Side-chain swaps in a nanobody designed against an FHA domain-containing protein

The starting design was a 119-residue nanobody (VHH), set against an FHA domain-containing protein from Chloroflexota through its CDR loops and part of its framework. All structures and binding outcomes were computed, and nothing was tested in the laboratory.

Target sequence: MKSKGKLAIHINNFGGATFVVTAPDVEGRIIGRSGNQDGFMPDIDLNDYGAREAGVSRRHAVLVNYGGDVHIIDLDSVNGTFINGERLMPNQPYRFDQGDQISIGNLVLQIEPLAEK

Starting design: QVQLQESGGGLVQAGGSLRLSCAASGTLVSTNNMGWYRQAPGKQREWVAGILTLGFVNYADFVKGRFTISRDNAKNTVFLQMNSLKPEDTAVYYCNRLDADFNIDAEPWGKGTQVTVSS

Numbering is sequential along each chain, without an antibody scheme, and residues belong to the binder unless labelled as the target's. In CDR1, N33 hydrogen-bonded to target N91. CDR2 lay across a largely nonpolar surface, with L52 on target L75, L54 on target P93, and F56 on target V64, Y66 and I73. Framework W47 rested on target F40 and R59, and K64 paired with target E27. CDR3 followed the target's S57 to R59 loop, where D101 also formed a salt bridge with target R33. Each variant was built from the current lead, initially this design, and compared with it.

Swapping N to Y at position 33 in CDR1 and L to M at position 54 in CDR2 greatly reduced predicted binding. The variant could not be placed reliably on the target. Tyrosine may have been too bulky where asparagine had bonded to target N91, or flexible methionine may have suited target P93 less well than leucine. Neither swap was kept.

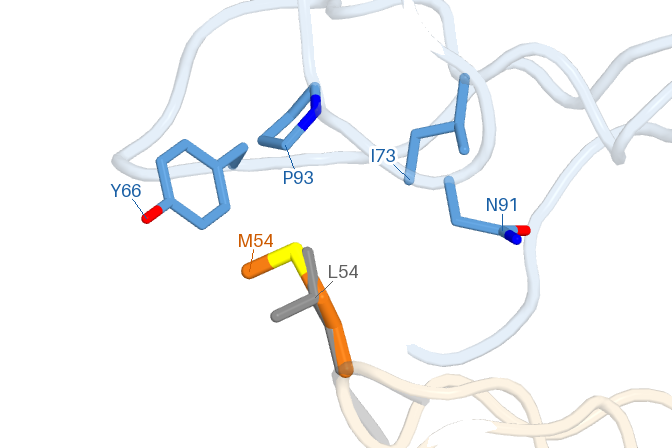
The L to M swap at position 54, overlaid on the earlier pose near target Y66, I73, N91 and P93, with the old side chain gray, the new one orange and target residues blue. Throughout, dashed lines are the polar contacts of just the one model drawn; some don't hold up in repeat predictions, and the text doesn't count them.

With Y to F at position 59 in CDR2 and D to T at position 99 in CDR3, predicted binding was improved, and the variant became the current lead. F59 stayed against target E27 and added a hydrogen bond to it through its own backbone. Position 99 only grazed target R59 before and after. Losing the ring hydroxyl may have helped the loop settle, but the two swaps were not tested separately.

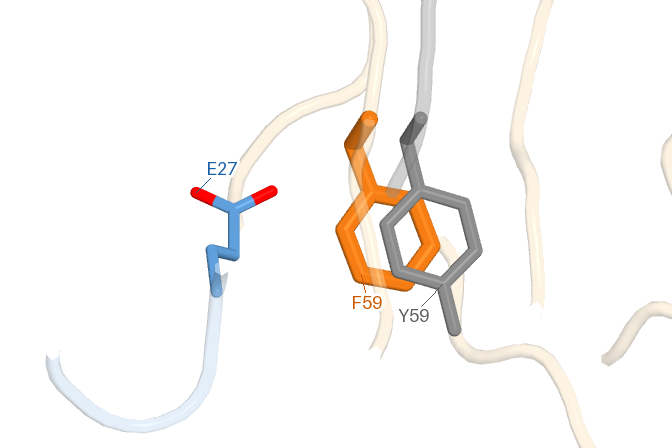
The Y to F swap at position 59, beside target E27.

The pairing of F to N at position 59 with L to A at position 98 in CDR3 sharply reduced predicted binding and was discarded. No dependable pose emerged. F59 had lain against target E27, while L98 had just brushed target R59. Both swaps removed nonpolar bulk, which may have supported the interface or the nanobody's own loops.

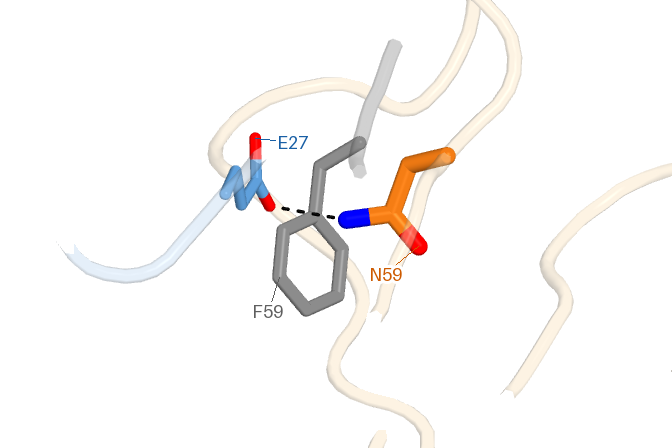
The F to N swap at position 59, beside target E27.

Two CDR1 swaps, T to N at position 31 and N to D at position 33, improved predicted binding and were carried forward. Position 31 had no stable target contact in either form. N33, by then only skimming target L75 and N91, gave way to an aspartate that formed a salt bridge with target R59. Elsewhere, K64 paired with target D43, and F102 settled on target F40 and R59. The new charge pair at position 33 was the likeliest cause, although it was not isolated.

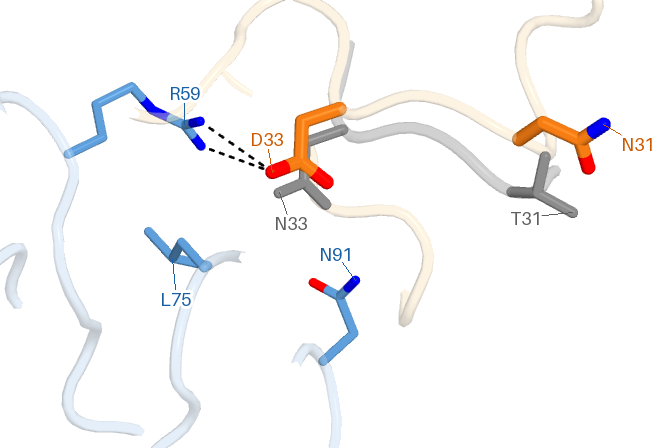
The N to D swap at position 33 and T to N at position 31, with target R59, L75 and N91.

Predicted binding was reduced by V to T at position 57 in CDR2 together with L to E at position 98, so the current lead stood. E98 kept leucine's packing on target R59 and added a salt bridge to it. T57 retained the backbone bond to target G28 but lost valine's packing on target V26, and both the F59 hydrogen bond and the K64 salt bridge to target E27 disappeared. A more polar position 57 may have loosened this edge by more than the extra charge pair could repay.

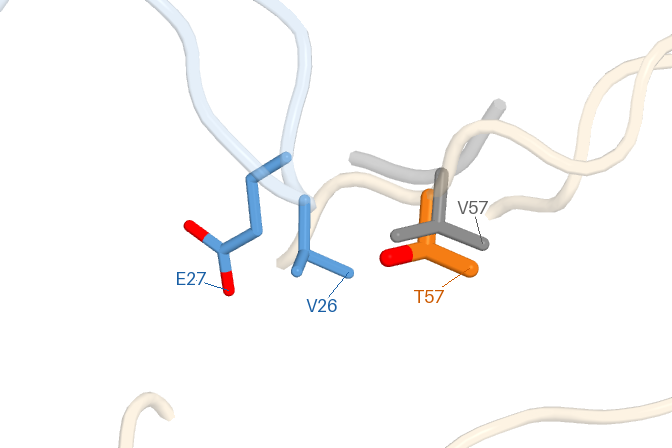
The V to T swap at position 57, near target V26 and E27.

A variant with L to F at position 98 and F to K at position 102, both in CDR3, showed greatly reduced predicted binding and was dropped. Its position on the target was unresolved. L98 had leaned on target R59, and F102 on target F40, R58 and R59. Lysine may have been repelled by those arginines, or the new ring at position 98 may have crowded the site.

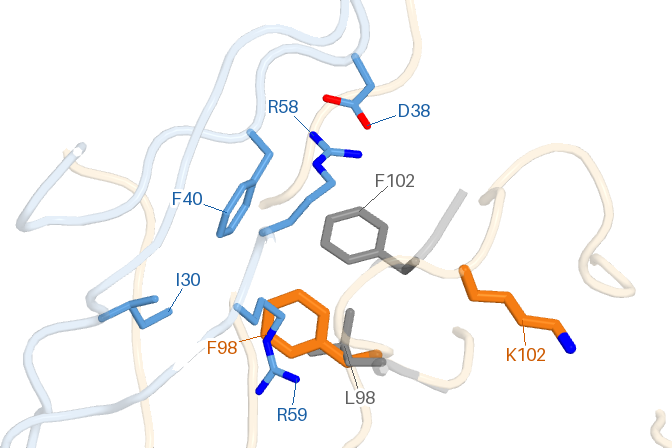
The F to K swap at position 102 and L to F at position 98, overlaid on the earlier pose near target F40, R58 and R59.

On its own, F to W at position 56 in CDR2 improved predicted binding, giving a new current lead. Tryptophan kept the contacts with target V64, Y66 and I73, extended to target N65, and hydrogen-bonded to that residue's backbone. V57 gained a backbone bond with target V26, although L52 came away from target L75 and F59 from target E27. The indole probably suited this strand surface because it offered both a broader face and an NH donor, which phenylalanine lacks.

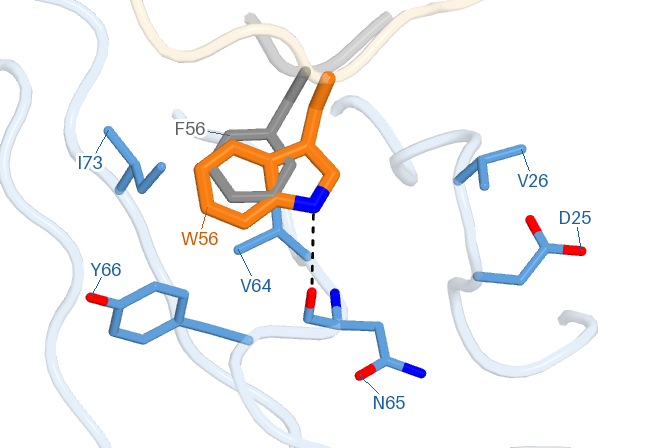
The F to W swap at position 56, among target V26, V64, N65, Y66 and I73.

Changing D to R at position 33, with no other swap, reduced predicted binding severely and left no credible pose. Aspartate had packed against target R59 and formed a salt bridge with it. Arginine would put a longer, like-charged side chain there, so repulsion and crowding were both plausible. D33 was retained.

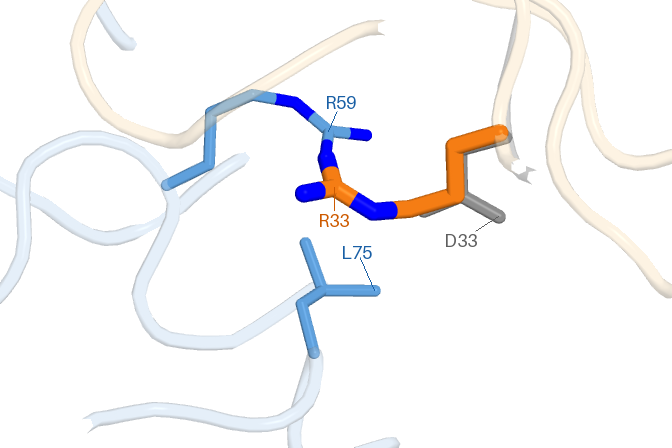
The D to R swap at position 33, overlaid on the earlier pose near target R59 and L75.

When D to E at position 101 in CDR3 was combined with F to I at position 102, predicted binding was improved, and both entered the current lead. E101 preserved the salt bridge with target R33, the packing on target S57 and the bond to the target R58 backbone, though not the hydrogen bond to target S57. F102 had retained little contact with target R58, whereas I102 packed on it and bonded through its backbone to target Q37. Framework Y37 also met target D38, W56 reached target V26, and V57 met target E27. The longer acid and smaller hydrophobe may together have seated CDR3 better.

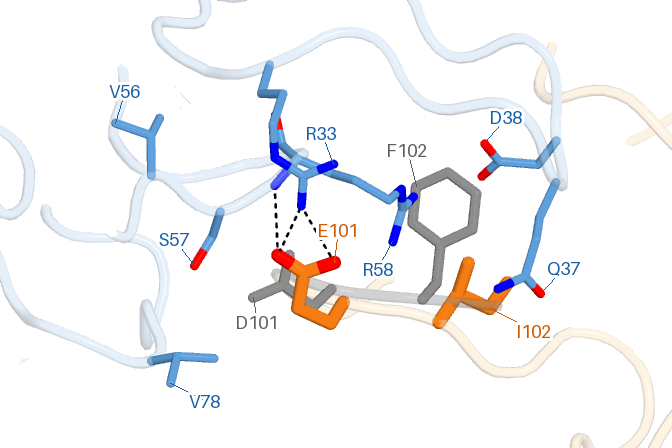
The D to E swap at position 101 and F to I at position 102, with target R33, Q37, S57 and R58.

The CDR3 swaps I to E at position 102 and N to K at position 103 left predicted binding essentially unchanged and were not adopted. E102 packed on target Q37, D38 and R58, but lost the backbone bond to target Q37 and brought its charge near target D38. N103 had scarcely reached target Q37, and K103 made no lasting contact. Broader packing may have offset the repulsion.

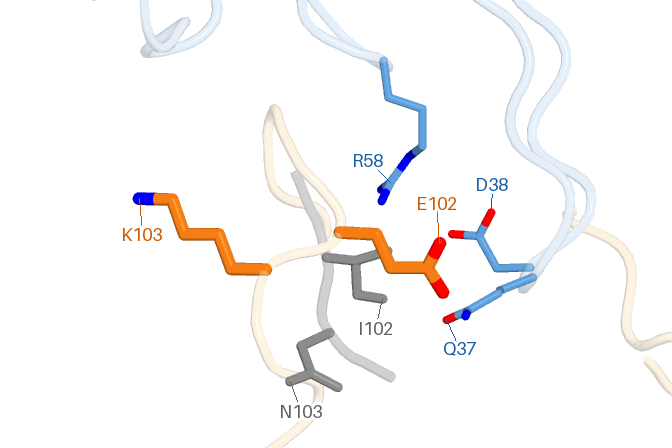
The I to E swap at position 102 and N to K at position 103, near target Q37, D38 and R58.

After F to L at position 59 and I to D at position 102, predicted binding was reduced, and the current lead was kept. L59 still packed on target E27 and gained a backbone bond to it. D102 lost isoleucine's contacts with target Q37 and R58 and sat near the like charge of target D38, while K64 lost target D43. Being shorter than glutamate, aspartate may have incurred the repulsion without the compensating packing, though the loss of the ring at position 59 could also have mattered.

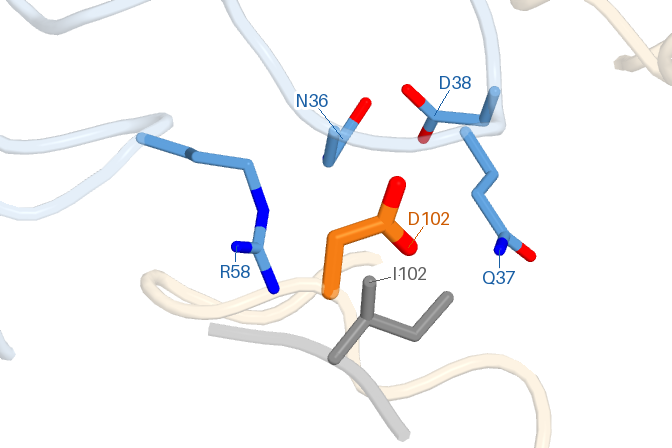
The I to D swap at position 102, near target Q37, D38 and R58.

Combining V to S at position 57 with E to V at position 101 reduced predicted binding steeply, and the variant was set aside without a settled pose. V57 had packed on target E27 and paired its backbone with target V26 and G28, an extended arrangement that serine favors less. Valine at position 101 could not replace the salt bridge with target R33. Either loss might have sufficed.

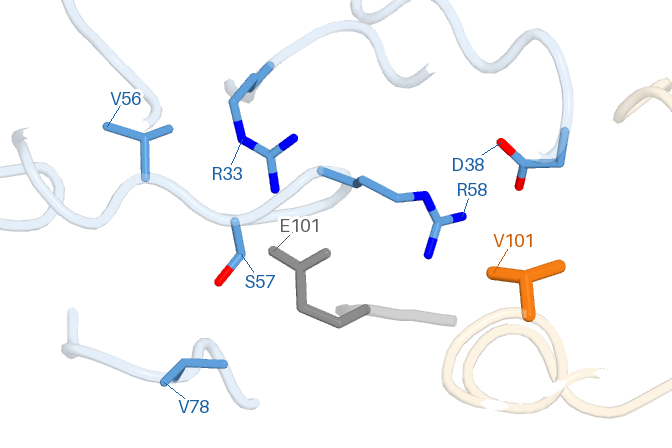
The E to V swap at position 101, overlaid on the earlier pose near target R33, S57 and R58.

For V to T at position 57 with F to Y at position 59, predicted binding was greatly reduced, so neither was kept. T57 held both backbone bonds but no longer packed on target E27, while Y59 lay on that residue as phenylalanine had. K64 lost its salt bridge to target E27, as in the earlier T57 variant, and Y37 left target D38. The added hydroxyls may have unsettled this edge, but the contacts did not fully explain so large a decline.

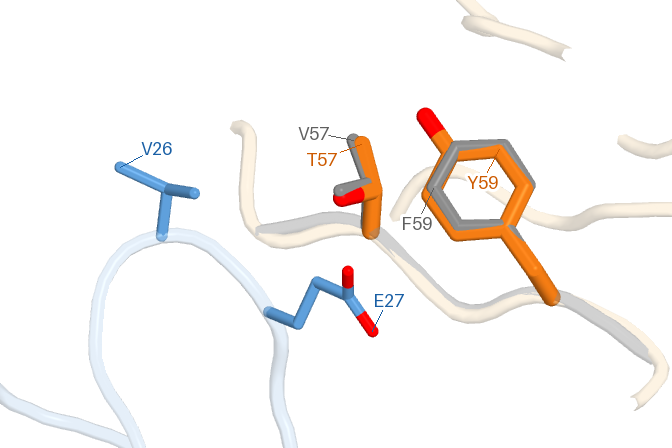
The V to T swap at position 57 and F to Y at position 59, beside target V26 and E27.

Introducing E to T at position 101 and N to P at position 103 strongly reduced predicted binding, and the current lead remained. No trustworthy complex was obtained. Threonine removed the charge that had paired with target R33, consistent with the earlier valine result. However, proline could also have distorted CDR3, even though N103 had hardly touched target Q37.

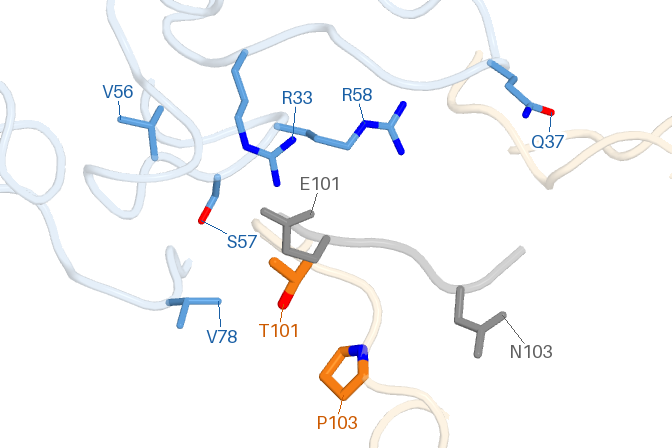
The E to T swap at position 101 and N to P at position 103, near target R33, Q37, S57 and R58.

Predicted binding was heavily reduced by L to I at position 54 with I to L at position 102, and both were discarded. Position 54 shifted from target P93 to target I73, which W56 lost along with target V26. L102 packed on target F40, R58 and R59 but gave up the backbone bond to target Q37. Since these swaps only moved a branch point, side-chain shape appeared to matter at one or both sites.

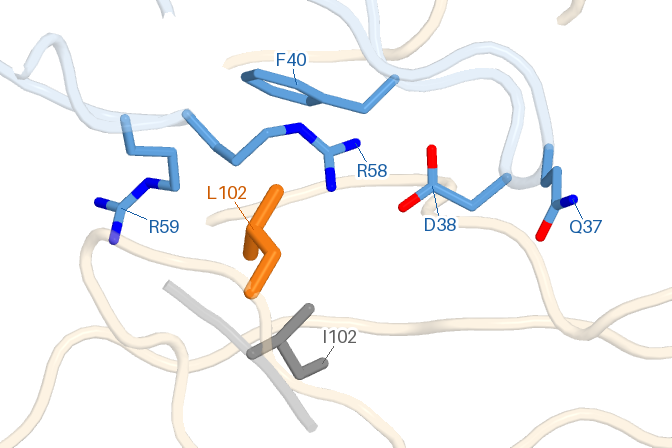
The I to L swap at position 102, near target Q37, F40, R58 and R59.

The single swap of L to W at position 54 greatly reduced predicted binding and was not retained. Leucine had rested on target P93, whereas the tryptophan variant found no convincing pose. Together with the methionine and isoleucine variants, this suggested a site closely fitted to leucine.

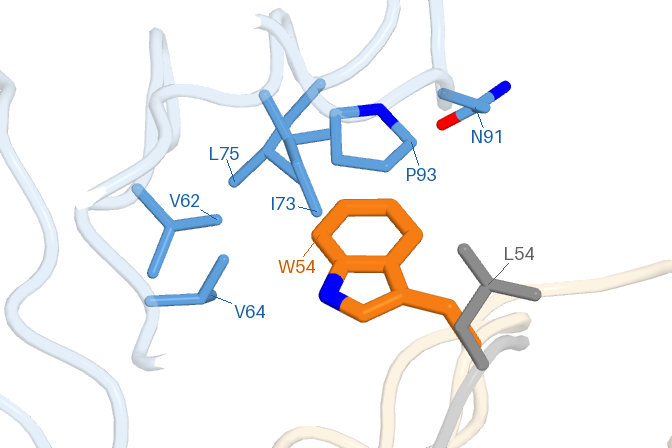
The L to W swap at position 54, overlaid on the earlier pose near target I73, L75, N91 and P93.

The best design overall was the one that introduced E101 and I102, and it also carried N31, D33, W56, F59 and T99. Its predicted binding was greatly improved over the start, and its interface was modelled with confidence.

Final design: QVQLQESGGGLVQAGGSLRLSCAASGTLVSNNDMGWYRQAPGKQREWVAGILTLGWVNFADFVKGRFTISRDNAKNTVFLQMNSLKPEDTAVYYCNRLTAEINIDAEPWGKGTQVTVSS

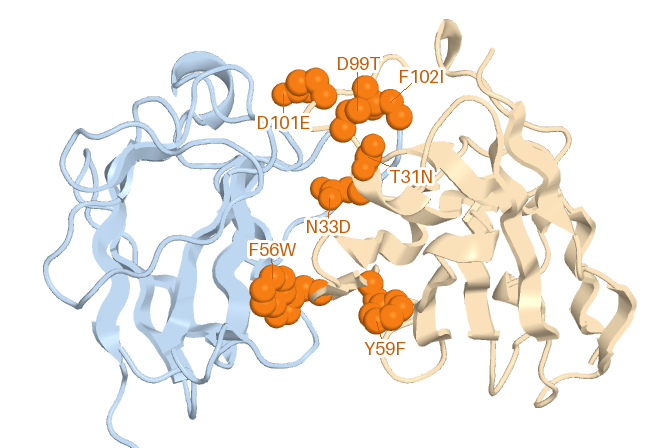
The final complex, with the target pale blue, the binder pale orange and side chains differing from the start shown as orange spheres.

Overall, the predictions favored acids facing the target's arginines: aspartate at position 33 for target R59, and an acid at position 101 for target R33, with glutamate in the best design. In CDR2 they favored leucine at position 54 on target P93, tryptophan at position 56 across target V64 to Y66 and I73, and valine at position 57 and phenylalanine at position 59 beside target E27. Leucine at position 98 and isoleucine at position 102 suited the target's R58 and R59 loop, which CDR3 also held through backbone bonds. Framework W47 on target F40 and K64 between target E27 and D43 contributed contacts but were never varied.

The predictions argued most directly against arginine at position 33 and tryptophan at position 54. On the weaker evidence of paired swaps, they also disfavored polar side chains at positions 57 and 59, loss of the acid at position 101, replacements for leucine at positions 54 and 98, and lysine, aspartate or leucine at position 102.